Designing a nanobody against a TACK group ATPase

The target is an ATPase from the TACK group, possibly a single domain of it: MVVKVVKRNGSVEEFAREKLVTSILKTGSDLCTARELAEEVERHFAGRDEVKSEEIRSKVLELLKEKDVRLYENWIVYDRAVKKRL

The starting nanobody, numbered sequentially along its chain like the target, is: QVQLVESGGGSVQAGGSLRLSCVASGDISDLDLLGWFRQAPGKEREGVAALDTFFDDIYYADSVKGRFTVSLDNAKNTVYLQMNSLKPEDTALYYCAADEYGGPGGLDPSEYKYWGQGTQVTVSA

Here is the predicted structure of the unmutated complex.
């Protein structure tokens, strides 16, 4: 059974690995790394019927930090530059 | 094909409020990034607020934080921008934008594939 992602607005979609790959690439990752991390996220949730989107975000960030803290910081810096600049 | 239509712009005095709406239509089932941008005459387009519905993230530019709120009515396929405590420097043409992919960079206009035509907001002193 395909894992379902439950969003905050209540909508449900099928887990799409390519969305994770694209998001990870935005951190400056090479494609091989982005694919490896996205696959690991998918494996982590493979036994679940449904997963909240926030759980996916947390896992992605955890793996980025473990793999290459610079990629993790690139994701967080984008958020800080946008959310925290006054 | 995605179409975005903004509405709700207008003129208001400083301190006032406006609510912008953006109705999305077409092949919209895969849009995970929804944002508001603005451009004043002679300036670069800048991000104002955005929603990442894949990761459930919300982004605000520092200049609008605490004054503007972005929200989504998924049933109506409509993104809202509630603008409170408006200032003359908020005067700009406001654009709705969307993209298929979430992640970092929600206020970076280069991350957005689809754009509306814009609605004018004018804030007088």
């Amino acid at each position: 059974m395909v894992v379902k992602v439950v969003k905050r607005n209540g909508s449900v979609e099928e887990f799409a690995r390519e969305k994770l790959v694209t998001s990870i690439l935005k951190t400056g990752s090479d494609l091989c790394t982005a694919r490896e991390l996205a696959e690991e996220v998918e494996r982590h949730f493979a036994g679940r019927d449904e997963v909240k989107s926030e759980e996916i975000r947390s896992k992605v960030l955890e793996l980025l930090k473990e793999k290459d803290v610079r990629l993790y910081e690139n994701w967080i810096v984008y958020d800080r530059a946008v959310k925290k600049r006054l | 094909q995605v179409q975005l239509v903004e509405s709700g712009g207008g003129s208001v005095q400083a301190g006032g409020s406006l609510r912008l709406s953006c109705v999305a239509s077409g092949d919209i089932s895969d849009l995970d990034l929804l944002g508001w941008f603005r451009q004043a005459p002679g300036k670069e387009r800048e991000g104002v607020a955005a929603l990442d519905t894949f990761f459930d993230d919300i982004y605000y530019a520092d200049s609008v934080k605490g004054r503007f709120t972005v929200s989504l009515d998924n049933a109506k396929n409509t993104v809202y921008l509630q603008m409170n405590s408006l200032k003359p420097e908020d005067t700009a043409l406001y654009y709705c934008a969307a993209d298929e992919y979430g992640g970092p960079g929600g206020l970076d206009p280069s991350e957005y594939k689809y754009w509306g035509q814009g609605t004018q907001v004018t804030v007088s002193a």

All structures and binding effects here are computed, not measured.

Trial 1 changes the binder's isoleucine 58 to phenylalanine, tyrosine 101 to threonine and glycine 103 to tyrosine. Bearing these substitutions, it is predicted to bind less strongly than the starting design, our first baseline. In CDR3, Tyr101 rests against the target's Lys19 and Thr22, while Gly103 grazes its Ser23, Lys26 and Trp75. The variant cannot be placed reliably, so lost packing and crowding are only possible explanations.

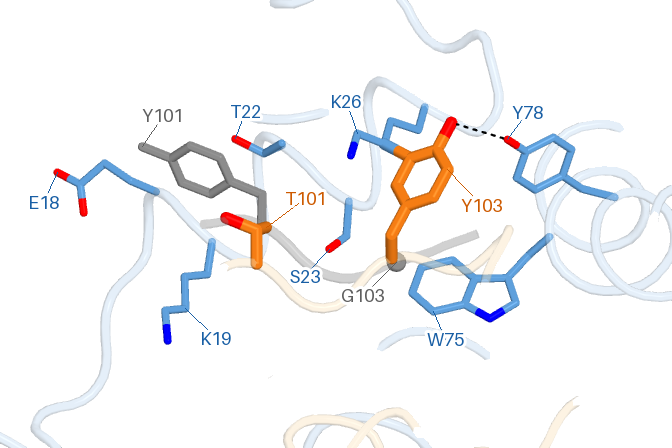
Tyrosine 101 to threonine and glycine 103 to tyrosine near target Thr22, Lys26 and Trp75, with old side chains gray, new ones orange and target residues blue. Each close-up shows one of several predicted models, with close polar atoms joined by dashes; the discussion ignores those that don't recur across predictions.

Trial 2 changes aspartate 30 to threonine, aspartate 32 to tyrosine and glycine 102 to alanine. This set is predicted to underperform the baseline. Asp32, in CDR1, forms salt bridges with target Lys7 and Lys19, which tyrosine cannot reproduce. That may contribute, although we have no dependable structure to check.

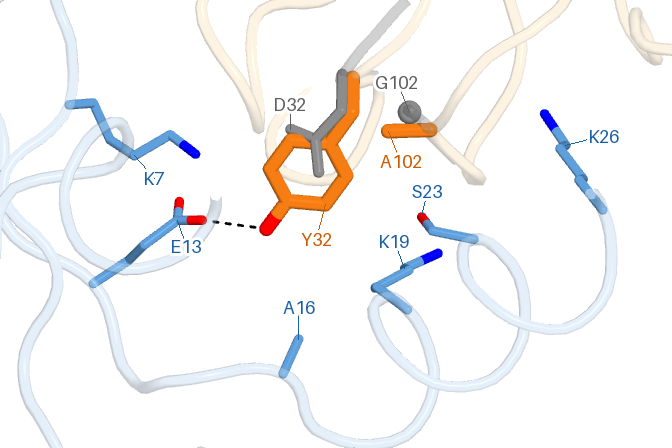
Aspartate 32 to tyrosine and glycine 102 to alanine, near target Lys7, Lys19 and Ser23.

Trial 3 changes phenylalanine 55 to aspartate. This probably leaves the binder holding far less tightly, the prediction says. The CDR2 ring nestles among target Leu20, Ser23, Arg57 and Trp75, and without it no clear binding position emerges. A short, charged side chain presumably fills this largely hydrophobic site poorly and is costly to bury.

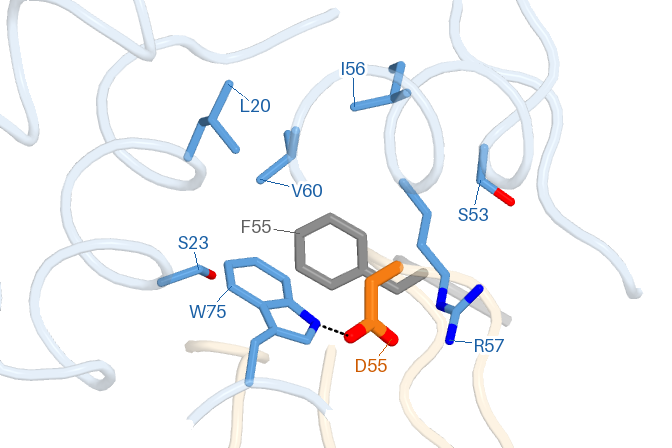
Phenylalanine 55 to aspartate, among target Leu20, Arg57 and Trp75.

Trial 4 changes tyrosine 59 to methionine, glycine 103 to arginine and proline 104 to leucine. With these, the binder is expected to bind less strongly. In the baseline, Tyr59 hydrogen-bonds to target Asp79, and Pro104 lies against target Lys26, Trp75 and Tyr78. Both patches may suffer, but the new contacts are uncertain.

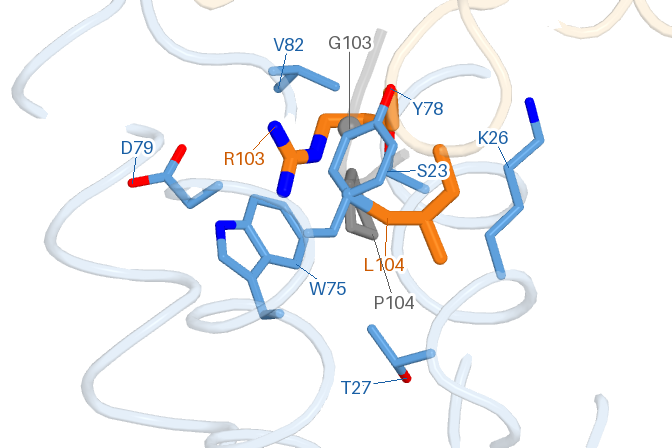
Proline 104 to leucine and glycine 103 to arginine, near target Lys26, Trp75 and Tyr78.

Trial 5 changes aspartate 30 to lysine, aspartate 32 to asparagine and glycine 103 to valine. The set falls far below the baseline in predicted binding, with no trustworthy placement. Two negative charges near target Lys19 disappear and a positive one arrives, so repulsion is plausible, as is crowding by the valine.

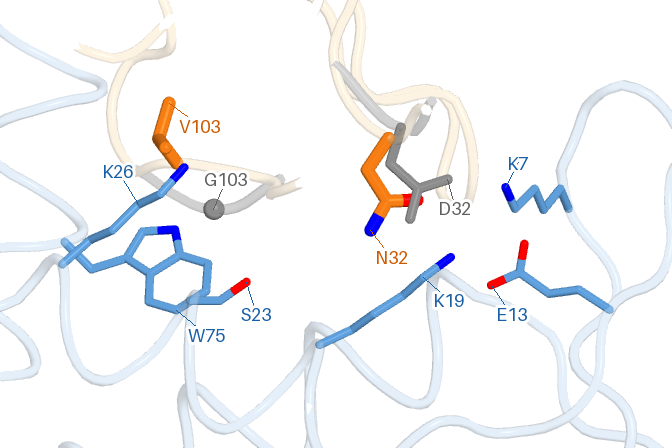
Aspartate 32 to asparagine and glycine 103 to valine, laid onto the earlier pose near target Lys7, Lys19 and Trp75.

Trial 6 changes aspartate 56 to glutamate. This likely tightens binding, as modelled, and becomes the baseline. The CDR2 residue keeps its hydrogen bonds to target Ser53 and the backbone of target Arg8. It now also leans on target Lys7 and bonds to Arg8 through its own backbone. One extra methylene seems to improve the fit, even though binder Tyr59 stops packing against target Lys83.

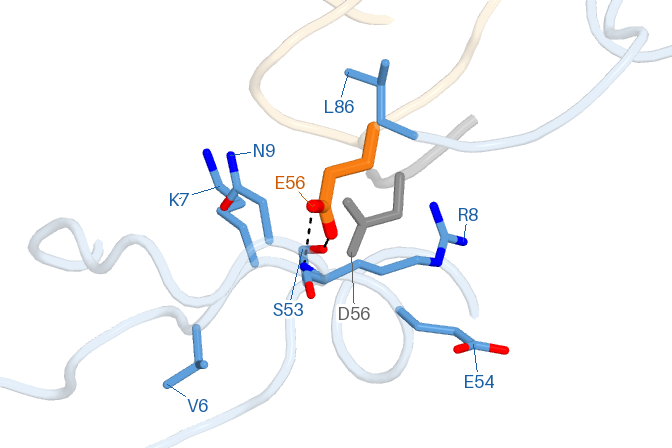
Aspartate 56 to glutamate, beside target Lys7, Arg8 and Ser53.

Trial 7 changes aspartate 52 to tyrosine, glycine 105 to tyrosine and aspartate 108 to methionine. So altered, the binder is predicted to bind far less strongly. Asp52 has no steady target contact, and the other two only brush target Tyr78, so contacts do not explain this. The variant has no reliable pose; perhaps the added bulk distorts the loops.

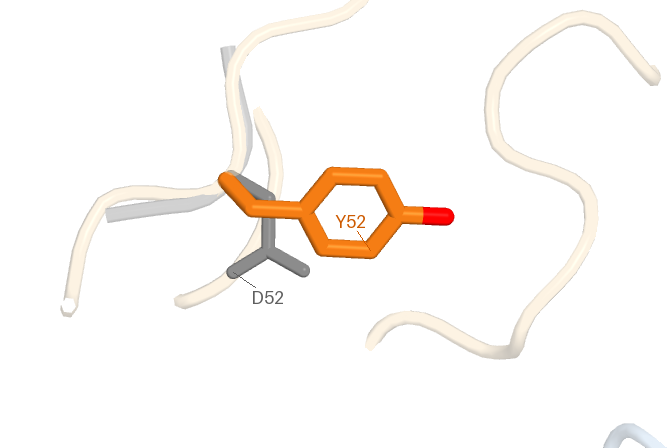
Aspartate 52 to tyrosine, laid onto the earlier pose, with no target residue close enough to draw.

Trial 8 changes phenylalanine 55 to lysine, tyrosine 59 to threonine and tyrosine 101 to glutamine. The set is computed to underperform the baseline by a wide margin. Three rings vanish, which had covered target Leu20, Val82 and Thr22 respectively, and no convincing complex remains. Trial 3 suggests that losing Phe55 could be enough.

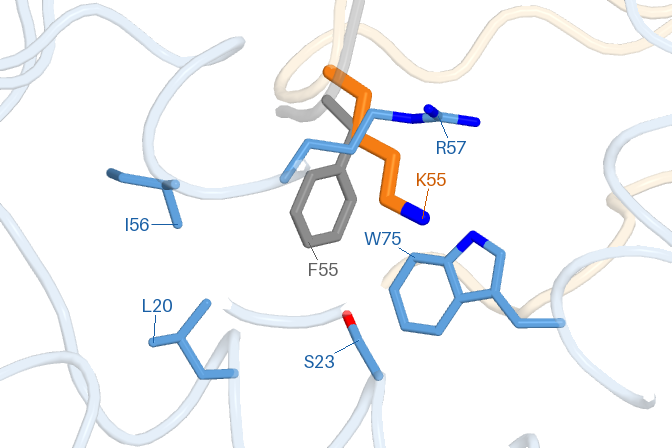
Phenylalanine 55 to lysine, laid onto the earlier pose near target Leu20, Arg57 and Trp75.

Trial 9 changes isoleucine 58 to methionine, glycine 102 to proline and aspartate 108 to arginine. The expected result is tighter binding, and all three enter the baseline. Pro102 keeps the backbone hydrogen bonds to target Ser23 and Lys26, adds packing against target Lys19, and may stiffen CDR3. Where aspartate only skimmed target Tyr78, Arg108 lies against it and bonds to the backbone of target Lys26. Met58 makes only glancing contact. The CDR3 changes look the likelier contributors, but neither is tested alone.

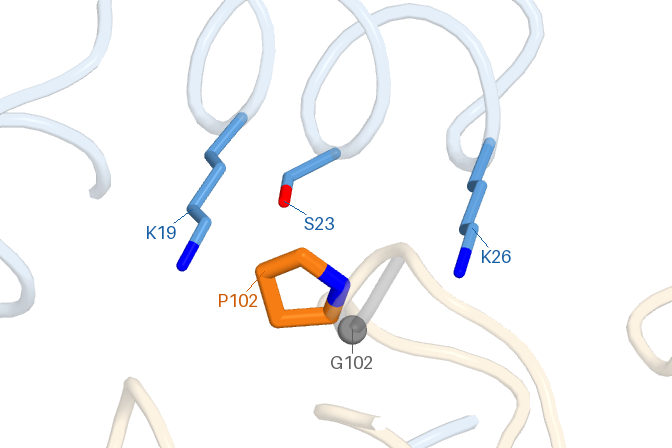
Glycine 102 to proline, beside target Lys19, Ser23 and Lys26.

Trial 10 changes tyrosine 101 to aspartate. Bearing this substitution, the binder is predicted to bind less strongly, so tyrosine stays. Both residues touch target Thr22 and bond through their backbone to target Lys26, so local contacts do not explain the drop. Elsewhere, binder Phe54 shifts from target Val5 and Glu13 toward Lys7 and Leu20, and binder Tyr59 leaves target Tyr78.

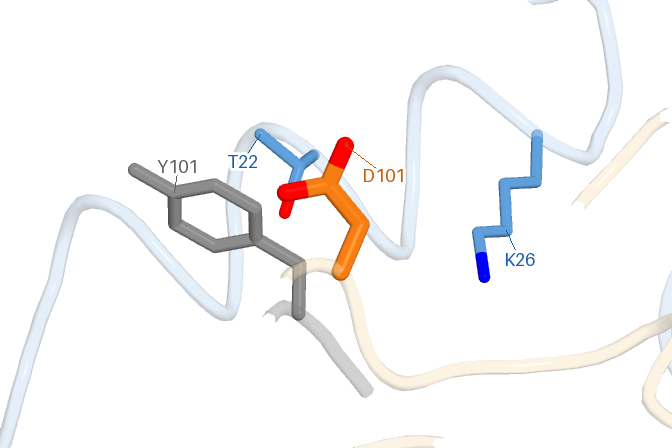
Tyrosine 101 to aspartate, beside target Thr22 and Lys26.

Trial 11 changes aspartate 32 to serine, aspartate 57 to isoleucine and tyrosine 101 to aspartate. This set far outperforms the baseline in predicted binding and replaces it. Asp32 had a salt bridge to target Lys19 but sat near target Glu13; serine hydrogen-bonds to that lysine without carrying a charge. Asp57 bridged to target Arg57 and Arg85 but sat near target Asp79; isoleucine packs against the target's Arg57 and Lys83. Binder Phe54 also gains contact with target Phe15.

Relieving two repulsions may therefore outweigh the lost salt bridges. Since Asp101 alone was unfavorable, the gain probably comes from the other changes or from the combination.

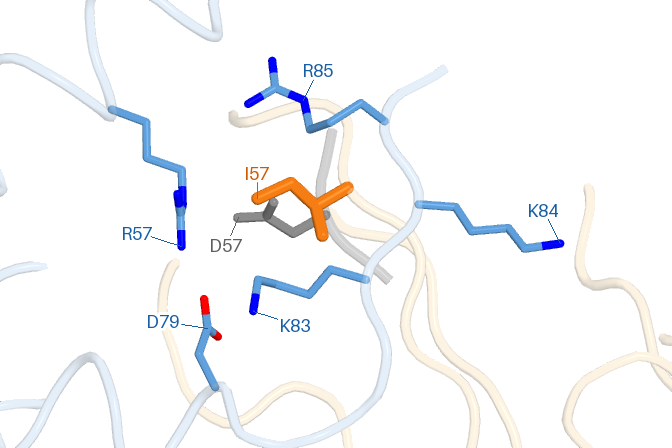
Aspartate 57 to isoleucine, near target Arg57, Asp79 and Lys83.

Trial 12 changes serine 32 to phenylalanine, leucine 51 to methionine and threonine 53 to isoleucine. These probably loosen binding greatly, by prediction. Phe32 touches target Lys19 but cannot supply serine's hydrogen bond. Binder Asp30 also loses its backbone bond to that lysine, and binder Phe54 leaves target Phe15. Contacts at positions 51 and 53 are unchanged, which points tentatively to the bulky ring.

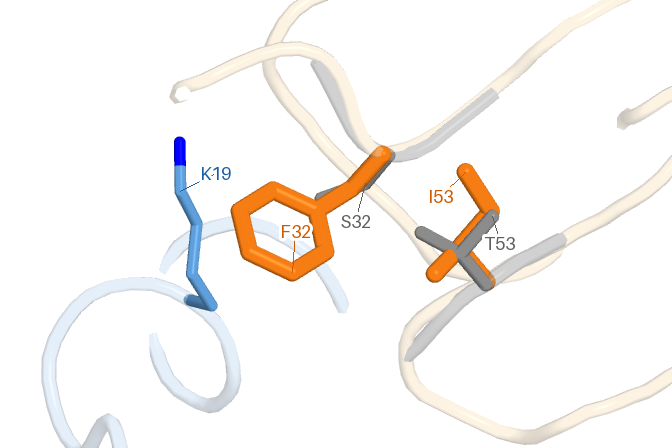
Serine 32 to phenylalanine and threonine 53 to isoleucine, with target Lys19.

Trial 13 changes glycine 103 to leucine. Carrying it, the binder is expected to bind far less strongly. Glycine only just reaches target Ser23, Lys26 and Trp75, yet the leucine variant finds no settled position. There may be no room for a side chain, or the loop may need glycine's backbone freedom. Either fits the earlier sets containing tyrosine, arginine and valine here.

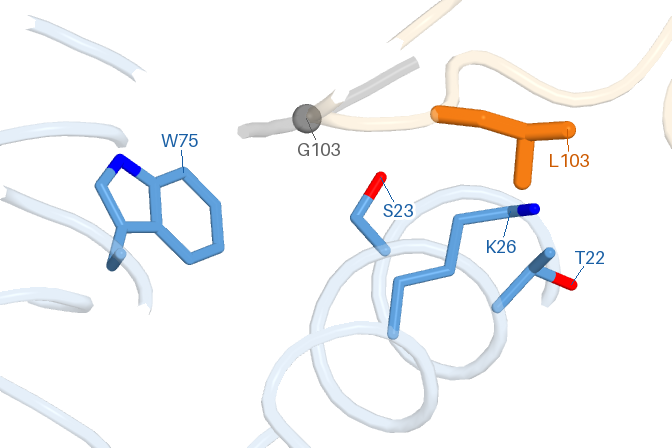
Glycine 103 to leucine, near target Ser23, Lys26 and Trp75.

Trial 14 changes aspartate 30 to asparagine, tyrosine 59 to aspartate and aspartate 101 to glutamate. The set is modelled to fall far short of the baseline. Positions 30 and 101 keep their contacts. Tyr59, however, had bonded to target Asp79 and lain across it and the neighboring Ala81 and Lys83. Aspartate loses all that and puts like charges together, the likeliest cause.

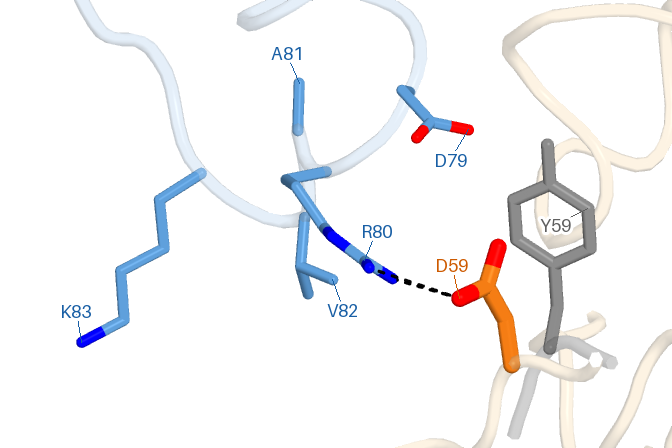
Tyrosine 59 to aspartate, near target Asp79, Ala81 and Lys83.

Trial 15 changes aspartate 30 to glycine, isoleucine 57 to threonine and tyrosine 59 to phenylalanine. Predicted binding is about as tight as before, and the baseline stays. Gly30 keeps the backbone bond to target Lys19, while Thr57 holds target Arg57 but releases Lys83. Phe59 still rests on target Asp79 without a hydrogen bond, suggesting that the ring matters more than the hydroxyl.

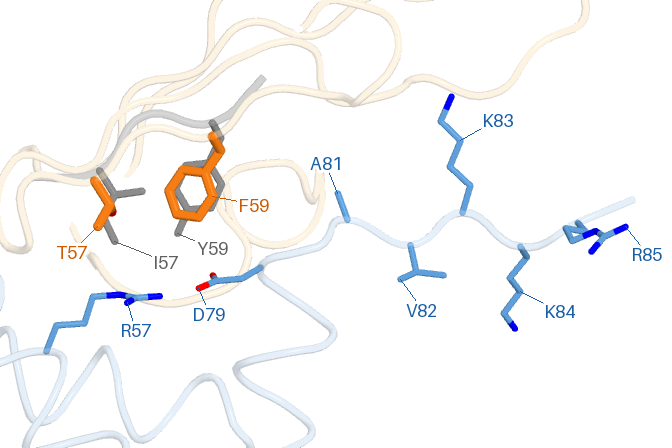
Tyrosine 59 to phenylalanine and isoleucine 57 to threonine, near target Arg57, Asp79 and Lys83.

Trial 16 changes leucine 51 to lysine, aspartate 101 to lysine and proline 102 to valine. With these substitutions, the binder is computed to bind far less strongly. Position 101 loses its backbone bond to target Lys26, and binder Phe54 loses target Lys7, Phe15 and Lys19, though Val102 keeps proline's contacts. Positive charge may suit this lysine-rich surface poorly, and Lys51, without steady target contact, could disturb CDR2 from within.

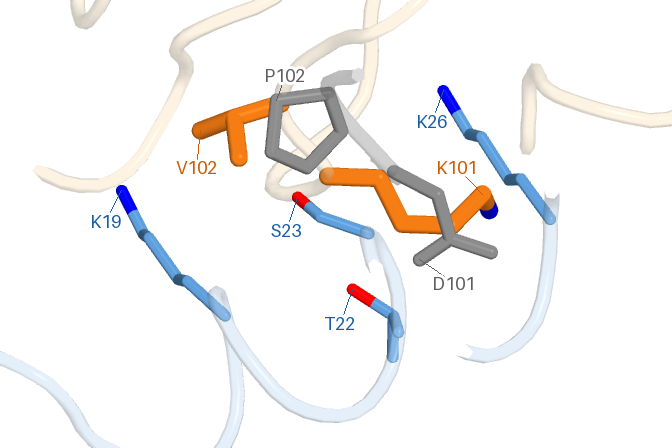
Proline 102 to valine and aspartate 101 to lysine, near target Lys19, Thr22 and Lys26.

The best design combines the changes of trials 6, 9 and 11, and is predicted to bind far more strongly than the start, with a confidently modelled interface: QVQLVESGGGSVQAGGSLRLSCVASGDISDLSLLGWFRQAPGKEREGVAALDTFFEIMYYADSVKGRFTVSLDNAKNTVYLQMNSLKPEDTALYYCAADEDPGPGGLRPSEYKYWGQGTQVTVSA

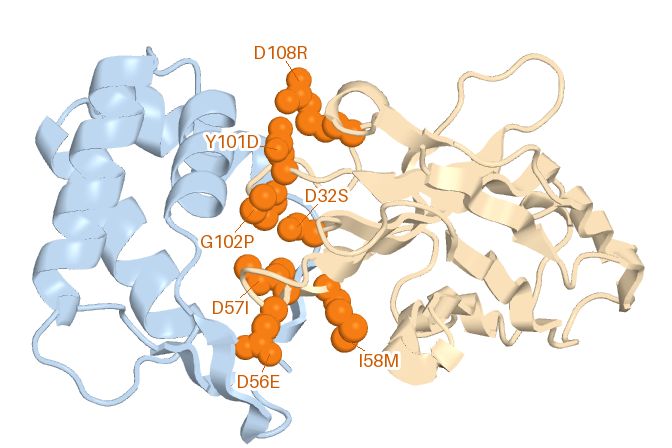
The final complex, with the target pale blue, the binder pale orange and side chains that differ from the start as orange spheres.

So what does this target want? In the binder's CDR2, the predictions favor phenylalanines at 54 and 55 around target Leu20, glutamate at 56 reaching target Arg8 and Ser53, an uncharged residue at 57, and an aromatic ring at 59. In CDR3, they favor glycine at 103 between prolines at 102 and 104, with Arg108 against target Tyr78 and Glu111 paired with target Lys26. In CDR1, they favor a small serine at 32 facing target Lys19. Several of these preferences come from grouped changes, and positions 54 and 111 are never varied.

The predictions argue against charge at binder position 55, aspartate at 59, and bulk at 32 or 103. And although this surface is rich in lysine and arginine, they suggest caution with acidic side chains wherever the target's Glu13 or Asp79 lies close by.